Interviewer: A histidine sits among the oily side chains of a mostly helical site on our target, a DUF2605 domain-containing protein from Cyanophyceae. The binder is a nanobody.

The target sequence is: MVPAEIPNDPELLKTILAPLLDDFSYWFERSLSALKKEQLSFMSPQEQETFMERIQQAQAEVNATKSLFNATGGHAGIEMKVLMPWHQLVRECWGVAQKNRQSKTS

The starting nanobody is: EVQLVESGGGLVQPGGSLTLSCAASGSNFGFYGMAWYRQAPGKKRELVAGITNFGRTGYMDSVKGRFTISRDNAKNSVYLQMNSLRAEDTAVYYCAAVDWEDLSKIYWGQGTLVTVSS

Backbone model:
């Protein structure tokens, strides 16, 4: 069965994609807050600063996209090209957080 | 690719409640946005509710306050709790999955019938 295409479904975009943008903002902000409080044992200060700058840049991109999406009533499309790097960065943030928890046990 | 199987549909009186379940098989369930759609006889299939792969939810106005979508990524499952059911909620309900790597594709389940009748 061929999947239906929904890139032009504004109800789906408002109902699922807009909350996804809020999720990106949430996880990037949470990650930055944690990184500001602690120097990770498995990163140099330089490596951690660079990682934080990547997260800050992604957060700014997400916020700009949210503003445009809201201002156009959900009619401005979100290119697939931007969604995947943001997903990947959230996964990196989760991996870093997990590794940090593991480095503190035993 | 994901396969979706809905369950939980049935006959219920107006004002009643039902819980729909959607079991997903395949890899990477945590990367899918999930939605429930419904299709009443003679009408177009319409969106009901959605939930992101991170758990944030959205609802169409016609069901806000009555329906709750949720997911359990450990069980590869999505749920739709339907309360205060009305005759106009009668429809075949479909689970749908959105792959953020390929936004042009929606994967559909086979549907489960909900009938609200006195």
């Amino acid at each position: 069965m061929v999947p239906a295409e929904i890139p032009n479904d504004p109800e789906l975009l408002k109902t699922i994609l807009a909350p996804l943008l809020d999720d990106f903002s949430y996880w990037f902000e949470r990650s930055l807050s944690a990184l500001k409080k602690e120097q990770l044992s498995f990163m140099s200060p330089q490596e951690q600063e660079t990682f934080m700058e990547r997260i800050q840049q992604a957060q700014a991109e997400v916020n700009a996209t949210k503003s445009l999406f809201n201002a156009t009533g959900g009619h401005a499309g979100i290119e697939m090209k931007v969604l995947m790097p943001w997903h990947q960065l959230v996964r990196e943030c989760w991996g870093v957080a997990q590794k940090n928890r593991q480095s503190k046990t035993s | 690719e994901v396969q979706l199987v809905e369950s939980g549909g049935g006959l219920v009186q107006p004002g009643g409640s039902l819980t729909l379940s959607c079991a997903a098989s395949g890899s990477n369930f945590g990367f899918y946005g999930m939605a429930w759609y419904r299709q009443a006889p003679g009408k177009k299939r319409e969106l009901v509710a959605g939930i992101t792969n991170f758990g944030r939810t959205g609802y169409m106005d016609s069901v806000k306050g009555r329906f709750t979508i949720s997911r359990d990524n450990a069980k590869n499952s999505v749920y739709l709790q339907m309360n205060s059911l009305r005759a106009e909620d009668t429809a075949v309900y479909y689970c749908a999955a959105v792959d953020w790597e390929d936004l042009s594709k929606i994967y559909w389940g086979q549907g489960t019938l909900v009938t609200v009748s006195s």

How do they meet?

Designer: Every structure and binding effect here is computed, and none is measured. Numbering runs sequentially along each chain, without an antibody scheme. That histidine, target His87, touches Phe31 in the binder's CDR1 loop, Phe54 in CDR2 and Trp100 in CDR3. Binder Thr52 and Arg56 engage target Asp23, while the nanobody's framework meets the target between Asp9 and Thr15.

Interviewer: What happens with the binder substitutions M34I/N53Y?

Designer: Predicted binding is reduced, so the starting sequence remains the working design. Binder Met34 in CDR1 only grazes target Ile16, and Asn53 in CDR2 grazes target Leu20 and His87. The variant cannot be placed reliably, and those faint original contacts do not explain the loss.

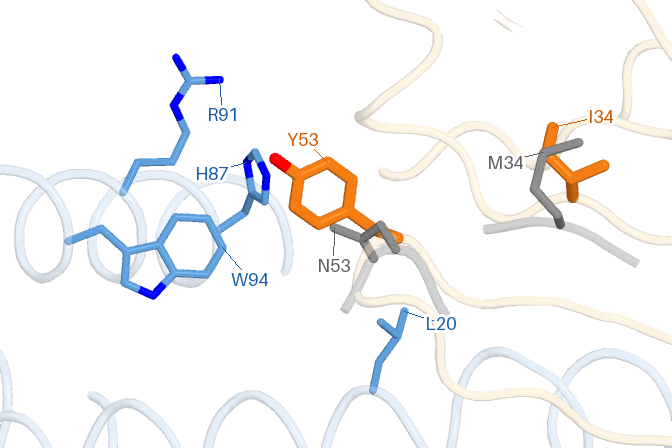
M34I/N53Y is shown near target Leu20, His87, Arg91 and Trp94, with old side chains gray, new ones orange and target residues blue. These views use one predicted model apiece and draw its polar contacts as dashes; a bond that most other predictions lack is treated as absent in the text.

Interviewer: How does T52I/I106W fare?

Designer: It ranks far worse, with no dependable binding arrangement. Binder Thr52 rests against target Pro19 and Leu20 and hydrogen-bonds to Asp23, which isoleucine's side chain cannot do. In CDR3, tryptophan may also be too bulky where Ile106 meets target Ile6. Either change could be responsible.

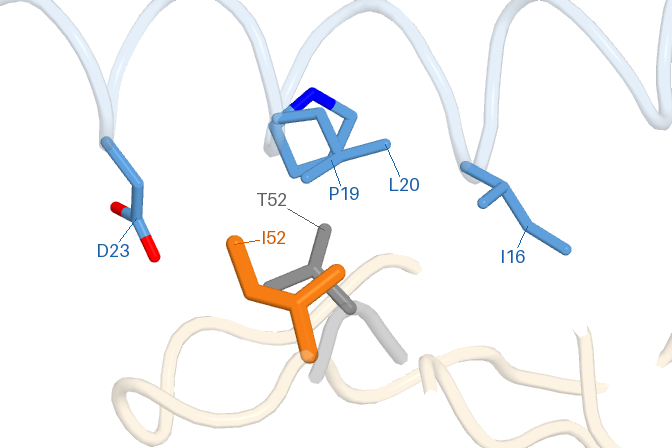
T52I is shown with target Ile16, Pro19, Leu20 and Asp23.

Interviewer: What about W100R/K105I?

Designer: Predicted affinity increases greatly, and this becomes the working design. Binder Trp100 touches target Ile16, Leu17, Leu20, Leu83 and His87. Arginine keeps only His87, adding a backbone hydrogen bond to it, and lies near the like charge of target Arg91. Also in CDR3, Lys105 hardly reaches target Pro3, whereas isoleucine settles against target Leu12, a natural hydrophobic pairing. Binder Leu103 gains target Leu17, and binder Phe31 loses target Arg91. The loop may fit better overall, but neither substitution can take sole credit.

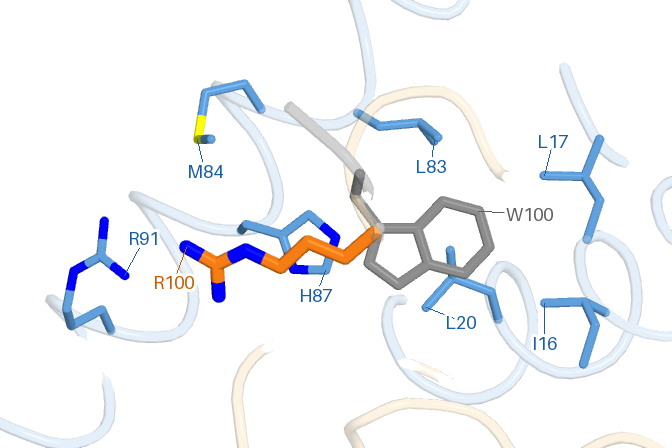
W100R is shown with target Ile16, Leu17, Leu20, Leu83, His87 and Arg91.

Interviewer: And T52Y/F54M?

Designer: The calculation strongly disfavors it and finds no trustworthy placement. Binder Phe54 occupies a largely hydrophobic pocket formed by target Leu20, Asp23, Phe24, Trp27, His87, Val90 and Trp94. Flexible methionine probably matches those aromatic walls less well, while tyrosine may crowd the space that holds the binder's small Thr52.

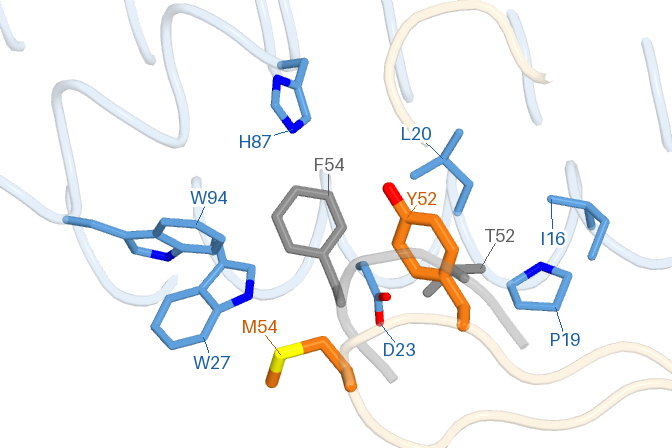
T52Y/F54M is shown with target Pro19, Leu20, Asp23, Trp27 and Trp94.

Interviewer: What does F54I/R56L do?

Designer: Predicted binding is sharply reduced, and the complex is uncertain. Branched isoleucine cannot reproduce the flat ring of binder Phe54. Leucine cannot form the salt bridge from binder Arg56 to target Asp23, and it would put a greasy group beside that acid and target Asp22. Both are plausible costs.

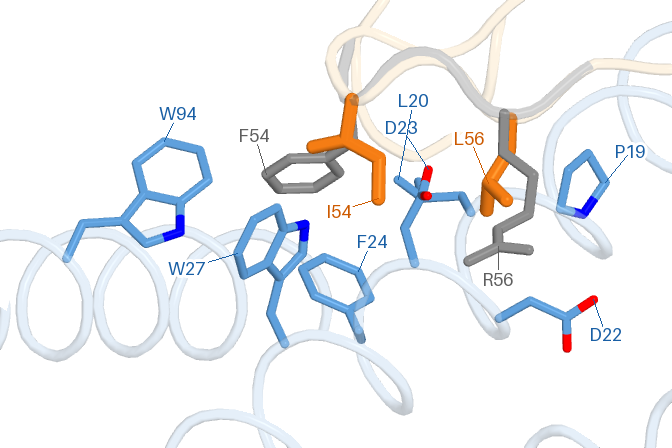
F54I/R56L is laid onto the earlier design's pose, beside target Asp22, Asp23, Phe24, Trp27 and Trp94.

Interviewer: Where does F54Y/I105Y rank?

Designer: Far worse, again without a reliable pose. Tyrosine keeps the ring at binder position 54 but adds a hydroxyl that the pocket may not accommodate. At 105 it could disturb the fit against target Leu12. This trial cannot separate the two.

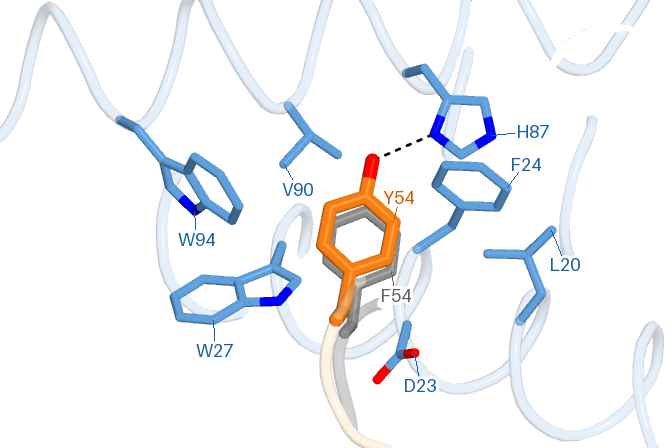
F54Y is shown with target Leu20, Phe24, Trp27, His87, Val90 and Trp94.

Interviewer: What comes of V98I/E101Y?

Designer: It is computed to be favorable, and both substitutions join the working design. In CDR3, position 98 touches target Leu12 as either valine or isoleucine. Binder Glu101 touches target Met84, while tyrosine reaches both Met84 and His87. A broad ring plausibly suits that surface better than a carboxylate, though the larger Ile98 may contribute.

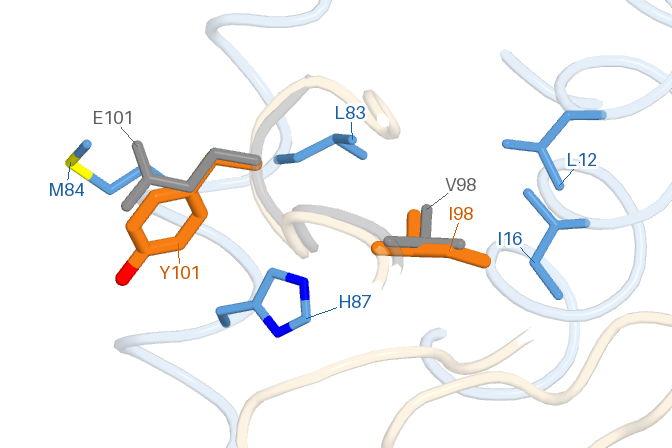
V98I/E101Y is shown with target Leu12, Ile16, Leu83, Met84 and His87.

Interviewer: How about A35L/Y101F?

Designer: Predicted affinity decreases steeply, and no convincing pose emerges. Ala35 in CDR1 only brushes target Leu12, and leucine may not fit there. Phenylalanine removes just the hydroxyl of binder Tyr101, which lies against target Met84 and His87. Crowding at 35 is a reasonable guess, but it is not isolated.

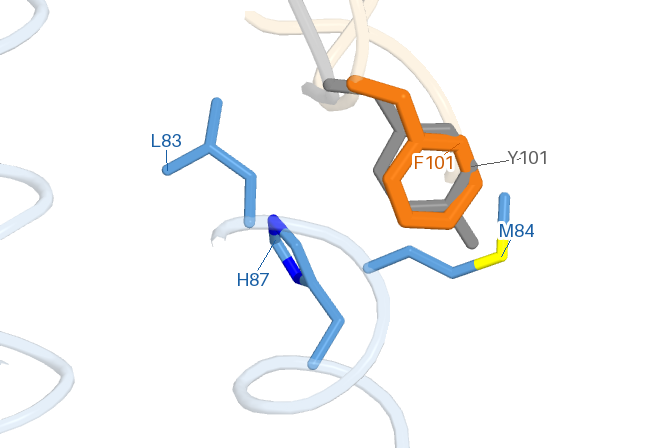
Y101F is shown with target Leu83, Met84 and His87.

Interviewer: What is the effect of R56S?

Designer: Predicted binding is improved, and serine is carried forward. Arg56 in CDR2 lies along target Pro19, Asp22 and Asp23, forming a salt bridge with Asp23. Serine keeps the Pro19 contact and hydrogen-bonds to Asp23, while the binder's framework Trp108 gains target Ile6. This substitution stands alone, so the credit is clear. A short polar group may satisfy the acid without the cost of immobilizing a long side chain.

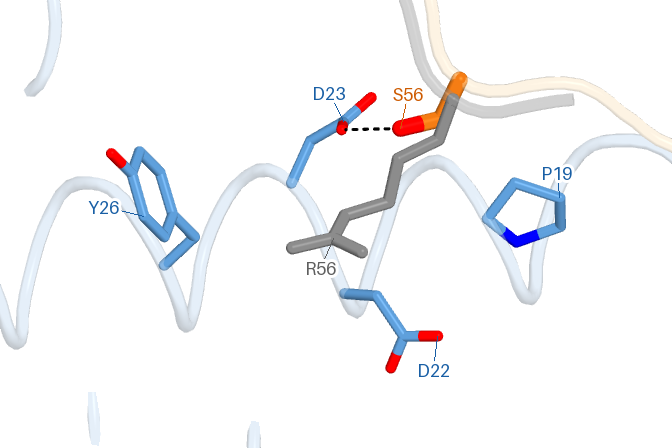
R56S is shown with target Pro19, Asp22, Asp23 and Tyr26.

Interviewer: And T52N/D102Y?

Designer: That pair is computed to be highly unfavorable. Asparagine preserves binder Thr52's hydrogen bond to target Asp23 but loses its packing against Ile16, Pro19 and Leu20, suggesting that the bond alone is insufficient. In CDR3, Asp102 skims target Met80, whereas tyrosine lies against target Ile16 and Leu20. Binder Ser56 and Trp108 also lose their packing, so the cause may be shared.

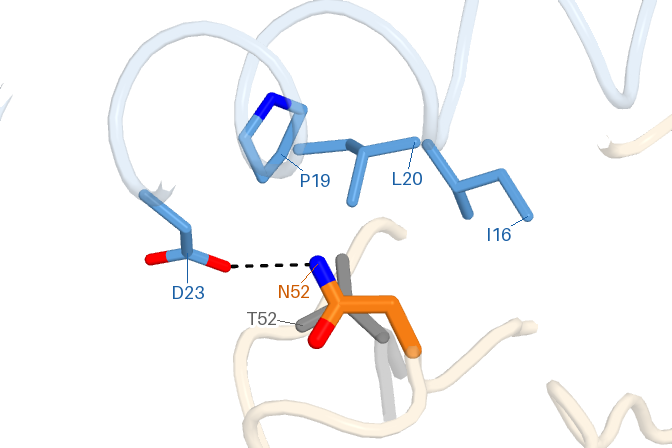
T52N is shown with target Ile16, Pro19, Leu20 and Asp23.

Interviewer: How does R100L/D102Q compare?

Designer: It ranks worse. Binder Leu100 touches target Leu20 and His87 and removes the like charge near Arg91, but the backbone hydrogen bond to His87 is gone. Binder Gln102, like aspartate, scarcely meets target Met80. Although binder Ile98 gains target Ile16, binder Tyr37 and Phe54 lose packing against target Asp9 and His87, respectively. The new hydrophobic contacts apparently do not repay those losses.

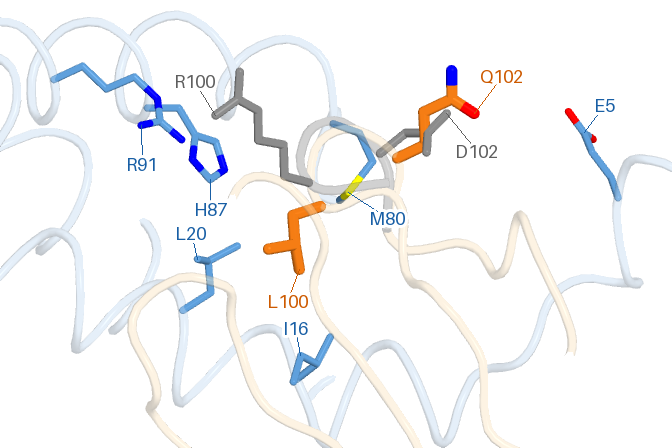
R100L/D102Q is shown with target Ile16, Leu20, Met80, His87 and Arg91.

Interviewer: What happens with S104M?

Designer: Predicted binding is greatly reduced. Ser104 in CDR3 has no consistent partner in the working design. Methionine reaches target Ile6 and Leu13, and binder Ile98 gains target Ile16. However, binder Tyr37 loses its hydrogen bond and packing with target Asp9, and binder Leu47 loses target Glu11. The longer side chain may wedge the target away from the framework.

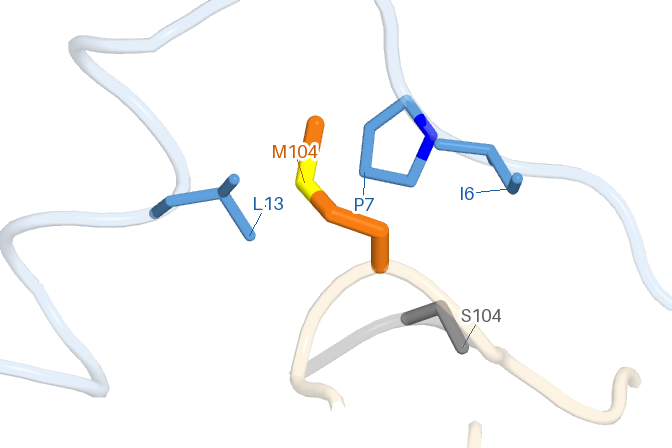
S104M is shown with target Ile6, Pro7 and Leu13.

Interviewer: What about Y101E/I105K?

Designer: Restoring those starting residues is strongly disfavored by the calculation. Binder Glu101 keeps target Met84 but loses His87, and binder Lys105 gives up target Leu12. The same framework contacts disappear as with S104M, despite the same gain at binder Ile98. This supports the value of Tyr101 and Ile105 together without dividing it between them.

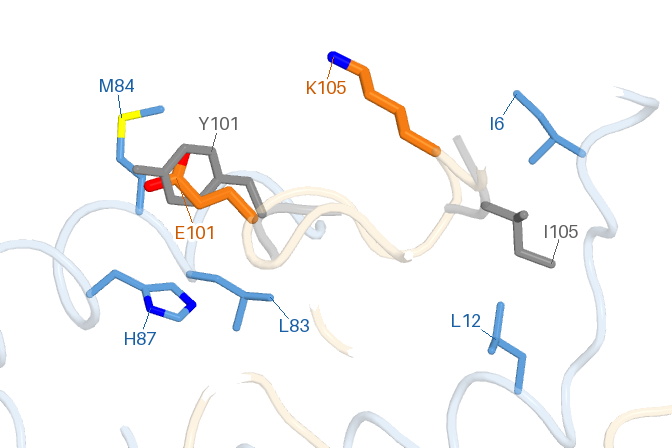
Y101E/I105K is shown with target Ile6, Leu12, Met84 and His87.

Interviewer: How does G58T/D102F fare?

Designer: It ranks far worse. Both positions go from marginal contact to real packing, Thr58 in CDR2 against target Thr15 and Pro19, and Phe102 in CDR3 against target Met80. Yet binder Leu47 and Met60 lose target Glu11, and target Ile16 trades binder Thr52 for Ile98. Added bulk seems to shift an interface that already fits.

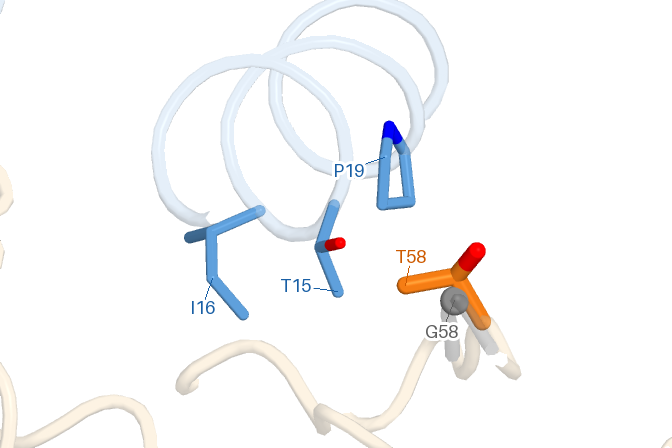
G58T is shown with target Thr15, Ile16 and Pro19.

Interviewer: And S56R/Y101V?

Designer: Predicted affinity decreases. Binder Arg56 regains its salt bridge to target Asp23, while Val101 in CDR3 touches target Met84 but misses His87. Binder Tyr37 and Thr52 lose packing against target Asp9 and Ile16, respectively. The result agrees with the earlier preference for serine, though valine may add to the cost.

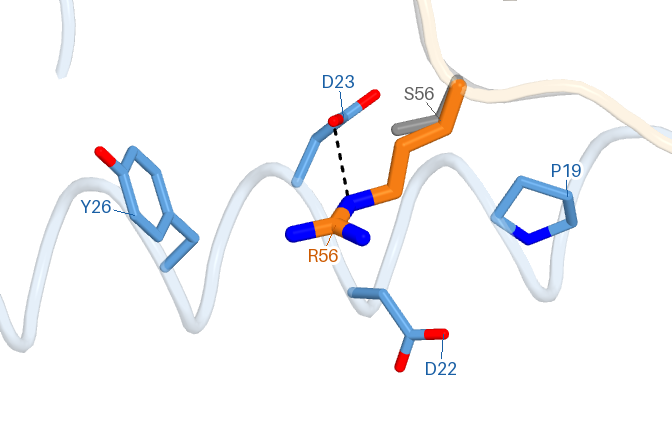
S56R is shown with target Pro19, Asp22, Asp23 and Tyr26.

Interviewer: What does Y59N/Y101R do?

Designer: Predicted binding is essentially unchanged, so the working design stays. Position 59 in CDR2 only grazes target Thr15 either way. Binder Arg101 keeps target Met84 but not His87, and binder Arg100 loses its backbone hydrogen bond. New contacts may compensate, as binder Arg100, Asp102 and Leu103 meet target Met84, Met80 and Leu20, respectively. A ring at 101 therefore seems not to be essential.

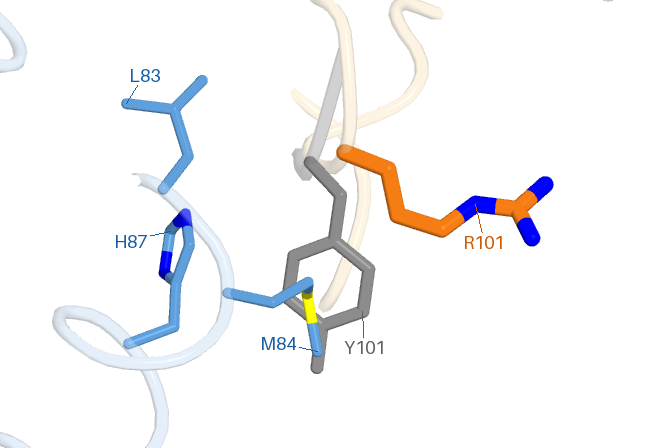
Y101R is shown with target Leu83, Met84 and His87.

Interviewer: Which design ranks best overall?

Designer: The one carrying R56S/V98I/W100R/E101Y/K105I. It ranks far better than the start, and its interface is predicted with confidence.

Its sequence is: EVQLVESGGGLVQPGGSLTLSCAASGSNFGFYGMAWYRQAPGKKRELVAGITNFGSTGYMDSVKGRFTISRDNAKNSVYLQMNSLRAEDTAVYYCAAIDRYDLSIIYWGQGTLVTVSS

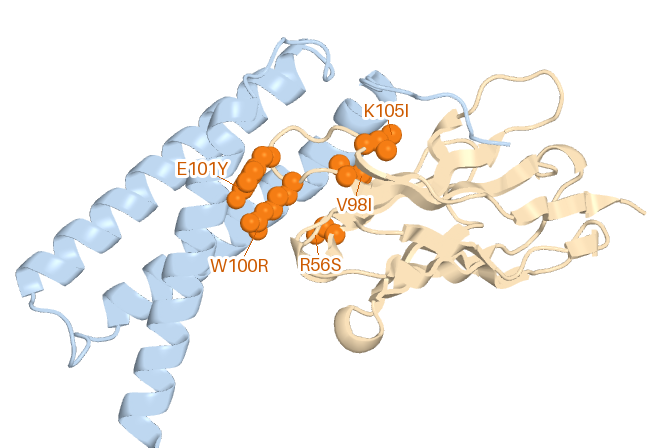
The whole final complex is shown with the target pale blue, the binder pale orange and side chains that differ from the start as orange spheres.

Interviewer: What does this target want from a binder?

Designer: In CDR2, the predictions favor Phe54 in the target's aromatic pocket, with small hydroxyl-bearing Thr52 and Ser56 bonding to target Asp23. Every trial changing 52 or 54 ranks far worse, though each involves two substitutions.

In CDR3, they favor aliphatic Ile98 and Ile105 against target Leu12, and Leu103 against target Ile16, Leu17, Met80 and Leu83. Binder Arg100 and Tyr101 cover target His87, with arginine apparently tolerated at 101. The framework's Tyr37, Leu47 and Met60 hold the target's stretch from Asp9 to Thr15.

The predictions disfavor methionine at binder position 104 and, less certainly, extra bulk at 35, 58 and 102. Above all, they argue against gaining hydrophobic contacts at the expense of the framework's hold on target Asp9 and Glu11.